# Minibinder interface on Neochlamydia ADP-ribose pyrophosphatase

A phenylalanine close to the target's N-terminus is the most distinctive feature of this site. It stands out from a short helix, and all three long helices of the binder lean on it. The target is ADP-ribose pyrophosphatase from an unclassified *Neochlamydia*, an enzyme that hydrolyses ADP-ribose. The binder is an 87-residue helical minibinder. Everything here, structures and outcomes alike, is computed; nothing has been measured.

Target sequence: MDFSRILFLINPSCLSSKSLLGEDKSDNMNQIIRHGAYGVIFQDSKILLTQKTSGPYEGLWGLPGGAIEFGETPEATLKRELWEESSIAISKLEFLSVATSTGNYDNNGVPYGFHQVGLLYKILGWEKQPGLVPQEENRWVRLTDILQKELTPFALHAISNLPTSEI

Starting binder sequence: GLSIDEKIDRVKDYLLELLDEWAEENGVDDEEYIEMIRFAITQHMKSAKIFAGLMPENDKKILKAFLKLFADTVGDEELYDELAEFV

Predicted structure:
């Protein structure tokens, strides 16, 4: 048992160590914690990925989904995000697990920490809406063809920990 | 019975006790490092509380998922069984 390994999921290095002790060094760091809902969709042994258009991981590929907005349930969030990002209407989903990730990066010379926490849902029933243009680029990829460097840290953690029965 | 928030607080307090024991047993005496781990545990359980509140009909399932992720991360197979008793 190694308690220090939790720091791989929640890395407070983007959170001033003095802010952990109640000091005001947090003024020098941006800290974002995102609570979201994300979908695992398979078709013909390929998983659906969407390309991030903003944020710390712009240009990387992630699981479809996003941040929970005020007043939304996680399921409502996922239904809204898949419609917006992928033009997909969800009819059936099942809670699968939780995933987390964290990362440090620089935003114009300011240290920036991003902690992403998400509920993962298996999408069991869905329909693509023909004639609609999705808001994001979509890619169906075999798990064996995914280049790990192209994934967001969250997507890498979530996909790497999928039960074999779900693949 | 206890509310989901009370269960989360009890398991969080237990994890913080285990952290202190782990630090002593392993000769970890860097207080800043221990506080980083304490913060990470506390934030993990805060996120569990947030999601459990958003999905009250699934609150126990969500709490178990967070406890499973924690136990897998620290690499202790028996820890999950112990933590699940709080749910």
């Amino acid at each position: 048992m190694d308690f220090s390994r939790i720091l791989f999921l929640i890395n407070p290095s983007c959170l001033s160590s003095k802010s952990l002790l109640g000091e005001d060094k947090s003024d020098n760091m941006n800290q974002i914690i995102r609570h979201g809902a994300y979908g695992v969709i398979f078709q013909d042994s390929k998983i659906l990925l969407t390309q991030k258009t903003s944020g710390p991981y712009e240009g990387l590929w992630g699981l479809p989904g996003g941040a929970i907005e005020f007043g939304e349930t996680p399921e409502a969030t996922l239904k809204r995000e898949l419609w917006e990002e992928s033009s997909i209407a969800i009819s059936k989903l099942e809670f699968l697990s939780v995933a987390t990730s964290t990362g440090n990066y620089d935003n114009n010379g300011v240290p920036y920490g991003f902690h992403q926490v998400g509920l993962l849902y298996k999408i069991l029933g869905w329909e693509k809406q023909p004639g609609l243009v999705p808001q994001e680029e979509n890619r169906w990829v075999r798990l064996t063809d995914i280049l790990q460097k192209e994934l967001t840290p969250f997507a890498l953690h979530a996909i790497s920990n999928l039960p074999t029965s779900e693949i | 019975g206890l509310s989901i928030d009370e269960k989360i607080d009890r398991v969080k307090d237990y994890l913080l006790e285990l952290l202190d024991e782990w630090a002593e047993e392993n000769g970890v005496d860097d207080e800043e490092y221990i506080e980083m781990i304490r913060f990470a545990i506390t934030q993990h359980m805060k996120s569990a509380k947030i999601f459990a509140g958003l999905m009250p009909e699934n609150d126990k399932k969500i709490l178990k998922a967070f406890l499973k992720l924690f136990a897998d991360t620290v690499g202790d197979e028996e820890l999950y069984d112990e933590l699940a008793e709080f749910v």

That phenylalanine is the target's F3. The binder's L18, L19 and W22 (helix 1), I37 and I41 (helix 2) and F70 (helix 3) all touch it. Further along helix 2, the binder's S47 and F51 reach the target's strands around H35 and V117. Each candidate below changes the incumbent, meaning the best design so far, which at first is the starting design.

## The F51 contact and the helix ends

The first candidate combines D to E at position 5, F to A at position 51 and L to T at position 69. It is predicted to weaken binding by a large margin, so the incumbent stays. Binder F51 lies against the target's H35, I68, V117 and L119; alanine keeps only a faint touch on L119. On helix 3, T69 still meets L9 but loses V98, while position 5 has no steady contact in either form. The likely reason is lost hydrophobic surface, though the swaps at 51 and 69 cannot be separated here.

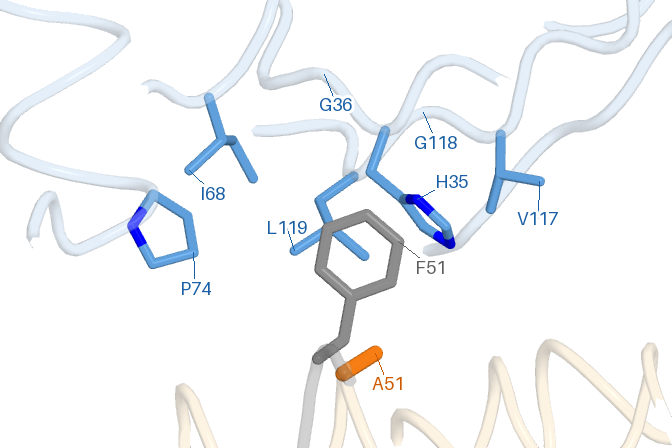
F to A at position 51, with the old side chain in gray, the new one in orange and target residues including H35, I68, V117 and L119 in blue. Dashes in these pictures mark polar contacts in a single prediction; a bond that most other predictions lack is treated as absent in the text.

The next candidate again carries F to A at position 51, now with W to Y at position 22 and K to E at position 61. Binding is predicted to weaken, and the incumbent is kept. W22, on helix 1, uses its side chain to hydrogen-bond the backbone of the target's M1 and also touches D2, F3 and S4. Y22 hydrogen-bonds D2 instead and loses S4. Residue 61 stays beside F95 with either charge, and A51 again has little hold on the strands. A smaller aromatic at 22 and a smaller side chain at 51 both plausibly cost contact, but their shares are unknown.

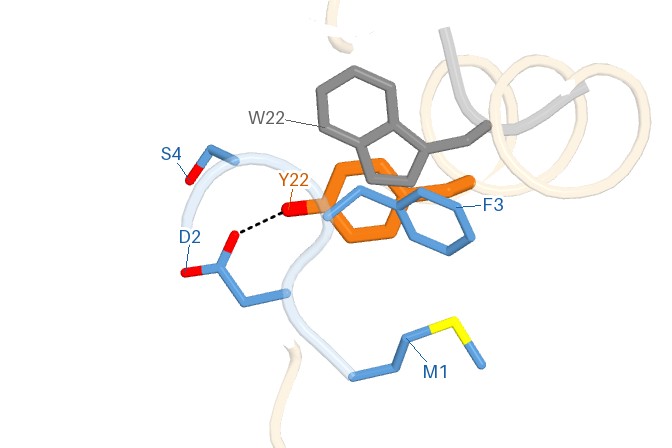
W to Y at position 22, beside the target's M1, D2, F3 and S4.

## The rim: L18, F39 and I62

This candidate joins L to S at position 18, F to L at position 39 and I to K at position 62. It is predicted to leave binding about unchanged, so the incumbent stays. S18 still meets the target's F3. L39, on helix 2, keeps P12 but gives up L15. K62, on helix 3, forms a salt bridge with the target's E75 and sits by F95 and L119, where isoleucine made only weak contact. Opposite charges suit each other, yet no net gain is predicted; perhaps losses elsewhere offset it.

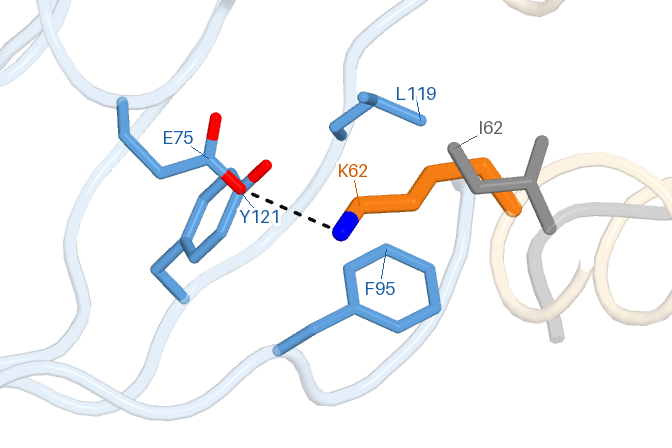
I to K at position 62, near the target's E75, F95, L119 and Y121.

## The aromatic pair F51 and F66

Here E to L at position 35, F to R at position 51 and F to R at position 66 go in together. The combination is predicted to weaken binding greatly, and it is dropped. In the incumbent, F51 covers H35, I68, V117 and L119, F66 on helix 3 covers V98 and V117, and E35 only grazes L20. The modelled position of this variant is too uncertain to say what the new side chains touch. Placing two positive charges where two aromatic rings met a largely nonpolar surface is a probable cause.

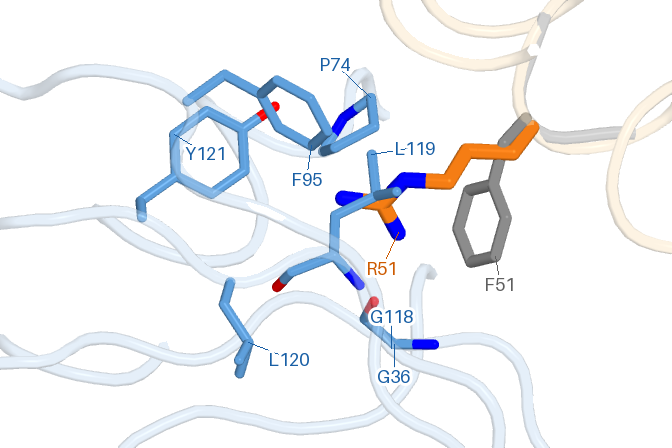
F to R at position 51, laid onto the earlier design's pose, near target residues including G36, F95, L119 and Y121.

The same pair changes again, with F to W at position 51 and F to M at position 66. This candidate too is predicted to weaken binding by a wide margin, leaving the incumbent in place. Both new side chains are largely nonpolar, so charge cannot be the explanation this time. The variant's placement is again unreliable, and its contacts offer no firm reason. Tryptophan's extra bulk at 51 may be hard to fit, but methionine at 66 could also matter.

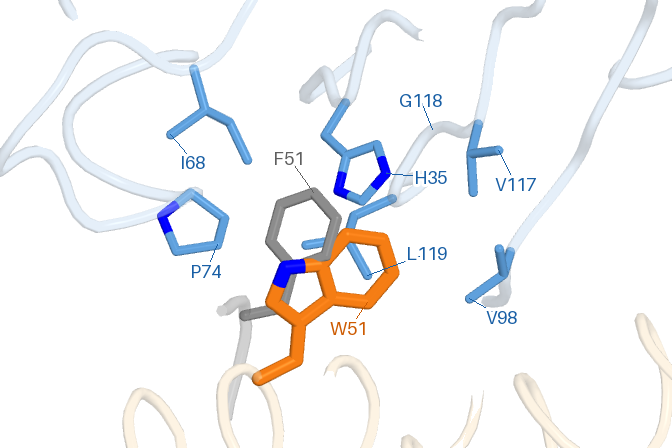
F to W at position 51, with the target's H35, I68, V98, V117 and L119 among the residues shown.

## Helix 2 over the strands: Q43 and S47

Three swaps come next: Q to F at position 43, S to T at position 47 and M to L at position 55. The set is predicted to weaken binding, and the incumbent holds. F43 keeps the target's I33 and gains H115 and V117, but loses I10. T47 still touches V117 without the hydrogen bond that S47 makes to H35. In the loop after helix 2, L55 gives up P74 and E75 for a slight touch on Y121. The added aromatic surface evidently does not make up for the rest; the missing hydrogen bond may be part of the cost.

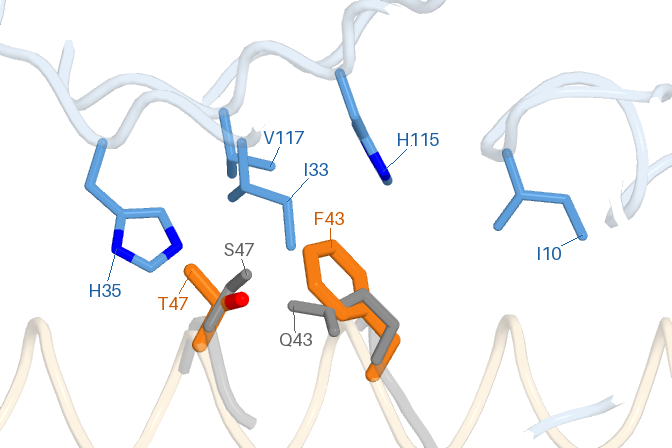
Q to F at position 43 and S to T at position 47, near the target's I10, I33, H35, H115 and V117.

## Positions away from the contact: Y14 and N58

Now Y to K at position 14, on helix 1, is paired with N to D at position 58, in the loop before helix 3. The pair is predicted to strengthen binding and becomes the new incumbent. Neither residue has a steady target contact before or after. Elsewhere F51 gains G118, while Q43 loses I10 and M55 loses E75. These small shifts do not explain the improvement, and nothing shows which swap matters.

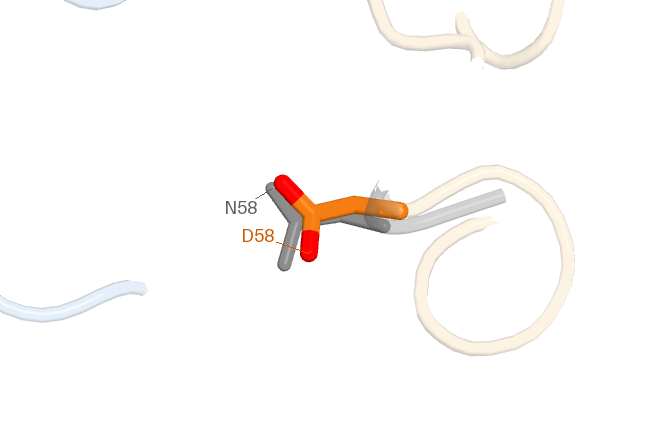
N to D at position 58, with no target residue close enough to be drawn.

## Helix 1 and the H35 patch

With K14 and D58 carried forward, the next candidate adds L to A at position 19 and S to H at position 47. It is predicted to weaken binding, so it is not kept. A19 still reaches the target's F3 with a smaller side chain. H47 keeps the hydrogen bond to H35, adds one to H115 and gains contact with both histidines while holding V117. More contacts, then, do not bring a better prediction. The bulkier side chain at 47 may strain its surroundings, but the smaller one at 19 is an equally open explanation.

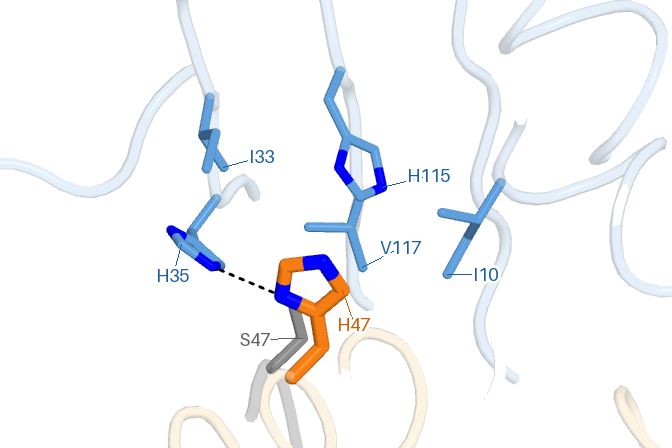
S to H at position 47, among the target's I10, I33, H35, H115 and V117.

The same two swaps return with D to S at position 76, in the loop after helix 3. Binding is again predicted to weaken, and the incumbent remains. S76 touches the target's M1 just as D76 did, and H47 makes the same polar contacts as before. Removing a negative charge at 76 does not rescue the combination.

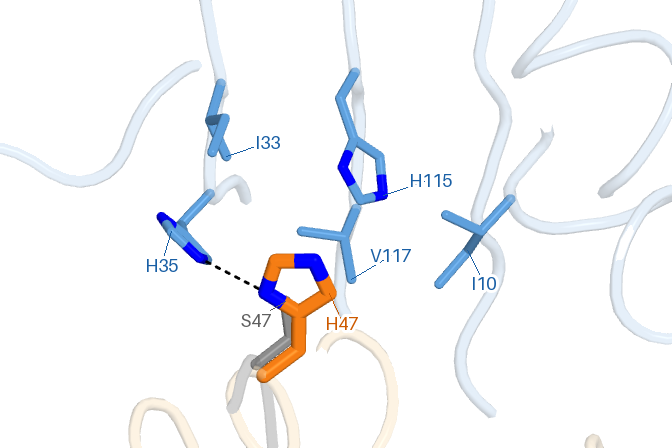
S to H at position 47, in the candidate that also changes position 76, near the target's H35, H115 and V117.

Another version restores L19 and uses L to K at position 18 with S to H at position 47 and D to S at position 76. This one is also predicted to weaken binding and is set aside. K18 still lies along F3, and S76 still meets M1. Since the loss persists with L19 intact, A19 is not needed to produce it. H47 is a stronger suspect, though not an isolated one.

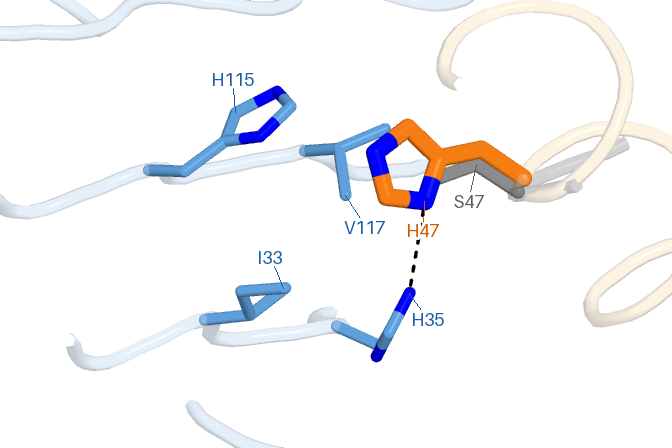
S to H at position 47, in the candidate that also carries K18, near the target's I33, H35, H115 and V117.

## The far end of helix 2: F51, L54 and M55

This candidate makes F to A at position 51, L to F at position 54 and M to D at position 55. It is predicted to weaken binding severely, and the incumbent stays. A51 retains L119 but loses H35, I68, V117 and G118. F54 moves from I68 to T73 and P74, and D55 no longer meets P74. The larger ring at 54 does not replace the one removed at 51, and a charged side chain at 55 is poorly matched to proline.

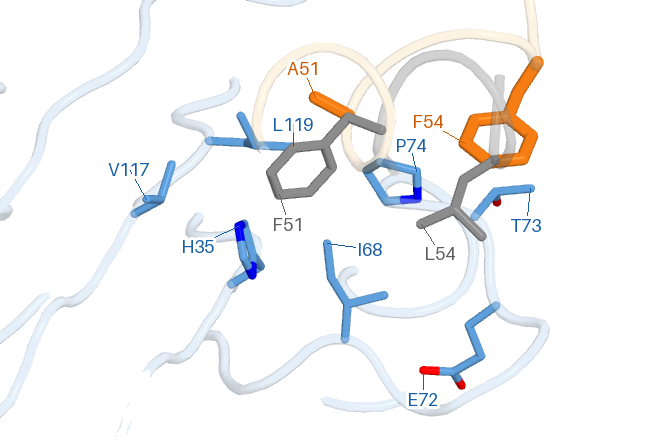
F to A at position 51 and L to F at position 54, near target residues including H35, I68, T73, P74 and L119.

## Helix 3 against F3 and I6

E to H at position 35 and F to E at position 70 are tried together. The prediction is weaker binding, so neither is carried forward. H35 of the binder gains the target's L21, but E70 loses F3 and keeps only a marginal contact with I6. A negative charge in place of an aromatic ring suits these nonpolar neighbours badly, which probably outweighs the gain at 35.

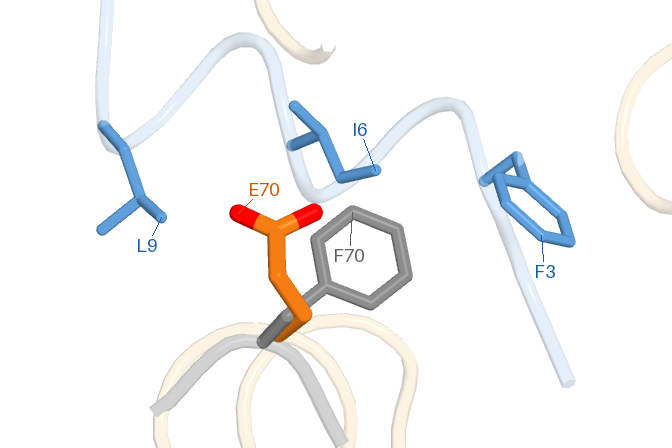
F to E at position 70, near the target's F3, I6 and L9.

Position 70 changes again, F to L, alongside F to E at position 51. The predicted effect is a large weakening of binding, and the incumbent survives. L70 keeps I6 but not F3. E51 hydrogen-bonds the target's H35 and still touches L119, yet loses I68, V117 and G118, and S47's own bond to H35 disappears. One polar contact seems a poor trade for that nonpolar surface.

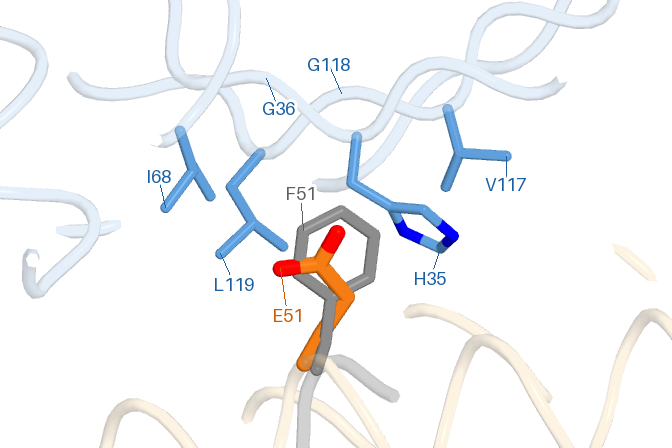
F to E at position 51, near the target's H35, G36, I68, V117, G118 and L119.

## The rim again: L18, M55 and D76

L to K at position 18 and D to S at position 76 reappear, now with M to A at position 55 and with S47 unchanged. The trio is predicted to strengthen binding and becomes the incumbent. Each new side chain keeps its predecessor's partner: K18 with F3, A55 with P74 and S76 with M1. D58 also gains F95. The contacts do not account for the improvement, but they show that these edge positions tolerate shorter or more polar side chains.

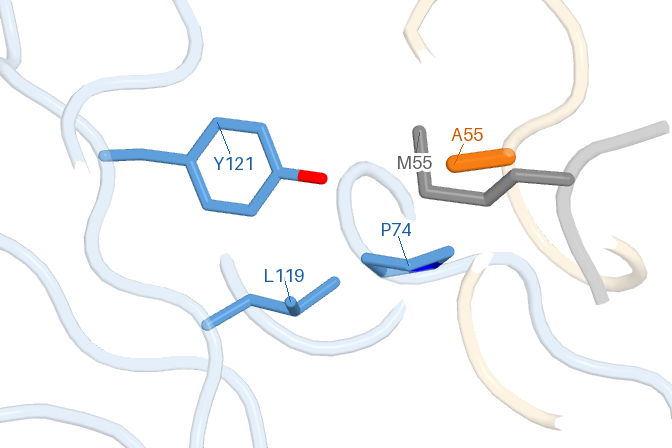
M to A at position 55, near the target's P74, L119 and Y121.

## The centre of helix 2: Y33, H44, S47 and F51

The next candidate brings Y to E at position 33, I to L at position 41 and F to Y at position 51. It is predicted to weaken binding, and the incumbent is retained. E33 makes only slight contact with the target's S4 and L7, which Y33 covers well. L41 keeps F3 and I6. Y51 holds most of phenylalanine's partners and adds hydrogen bonds to the backbone of G36 and V117, though it loses G118. Swapping an aromatic for a charge at 33 is a plausible cost, but tyrosine at 51 may contribute.

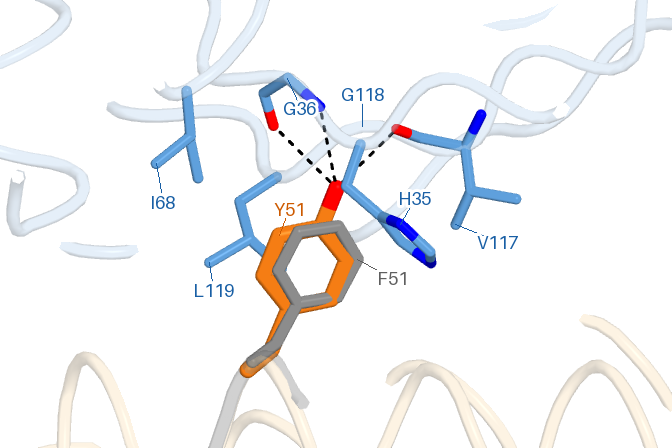
F to Y at position 51, near the target's H35, G36, I68, V117, G118 and L119.

The last candidate pairs H to S at position 44 with S to M at position 47. Binding is predicted to weaken by a large margin, and the incumbent stands. H44 hydrogen-bonds the target's T100 and H115 and touches L9; S44 keeps none of this, only grazing I10. M47 gains I33 and V117 but cannot replace S47's hydrogen bond to H35. Lost polar contacts at both positions probably matter, in proportions that remain unknown.

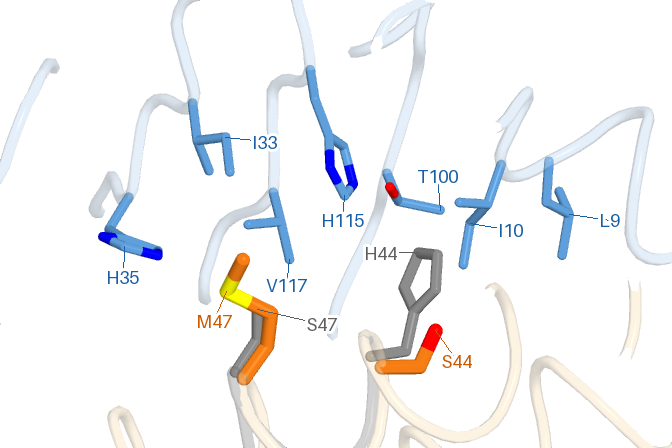
H to S at position 44 and S to M at position 47, near the target's L9, I10, I33, H35, T100 and H115.

## The final design

The overall best is the incumbent that carries K14, K18, A55, D58 and S76. It is predicted to bind more strongly than the starting design, and its modelled interface is confident.

Final binder sequence: GLSIDEKIDRVKDKLLEKLDEWAEENGVDDEEYIEMIRFAITQHMKSAKIFAGLAPEDDKKILKAFLKLFADTVGSEELYDELAEFV

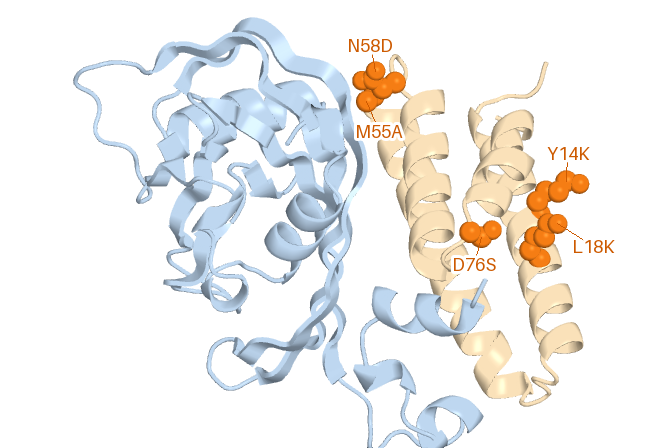
The whole final complex, with the target in pale blue, the binder in pale orange and the side chains that differ from the start as orange spheres.

## What this target wants from a binder

The predictions favor a nonpolar core on helices 2 and 3 with a few well-placed polar contacts. Position 51 has the most consistent pattern: A, R, W, E and Y all appear only in candidates predicted to bind less well, so phenylalanine is the safest choice against H35, I68, V117 and L119. Other swaps always came along, so its exact share is unknown. Phenylalanine also looks best at 70, facing I6 and L9, and probably at 66, facing V98 and V117.

At 47, keep the small serine that hydrogen-bonds H35; T, H and M all occur in candidates predicted to be weaker. H44, beside T100 and H115, and the aromatics W22 and Y33, near the N-terminal helix, also merit keeping, on thinner evidence. The rim is more forgiving: lysine at 18, alanine at 55 and serine at 76 fit the best prediction, although their separate effects are unresolved. Avoid charge in the nonpolar core, and do not assume that an extra hydrogen bond or salt bridge will improve the predicted binding.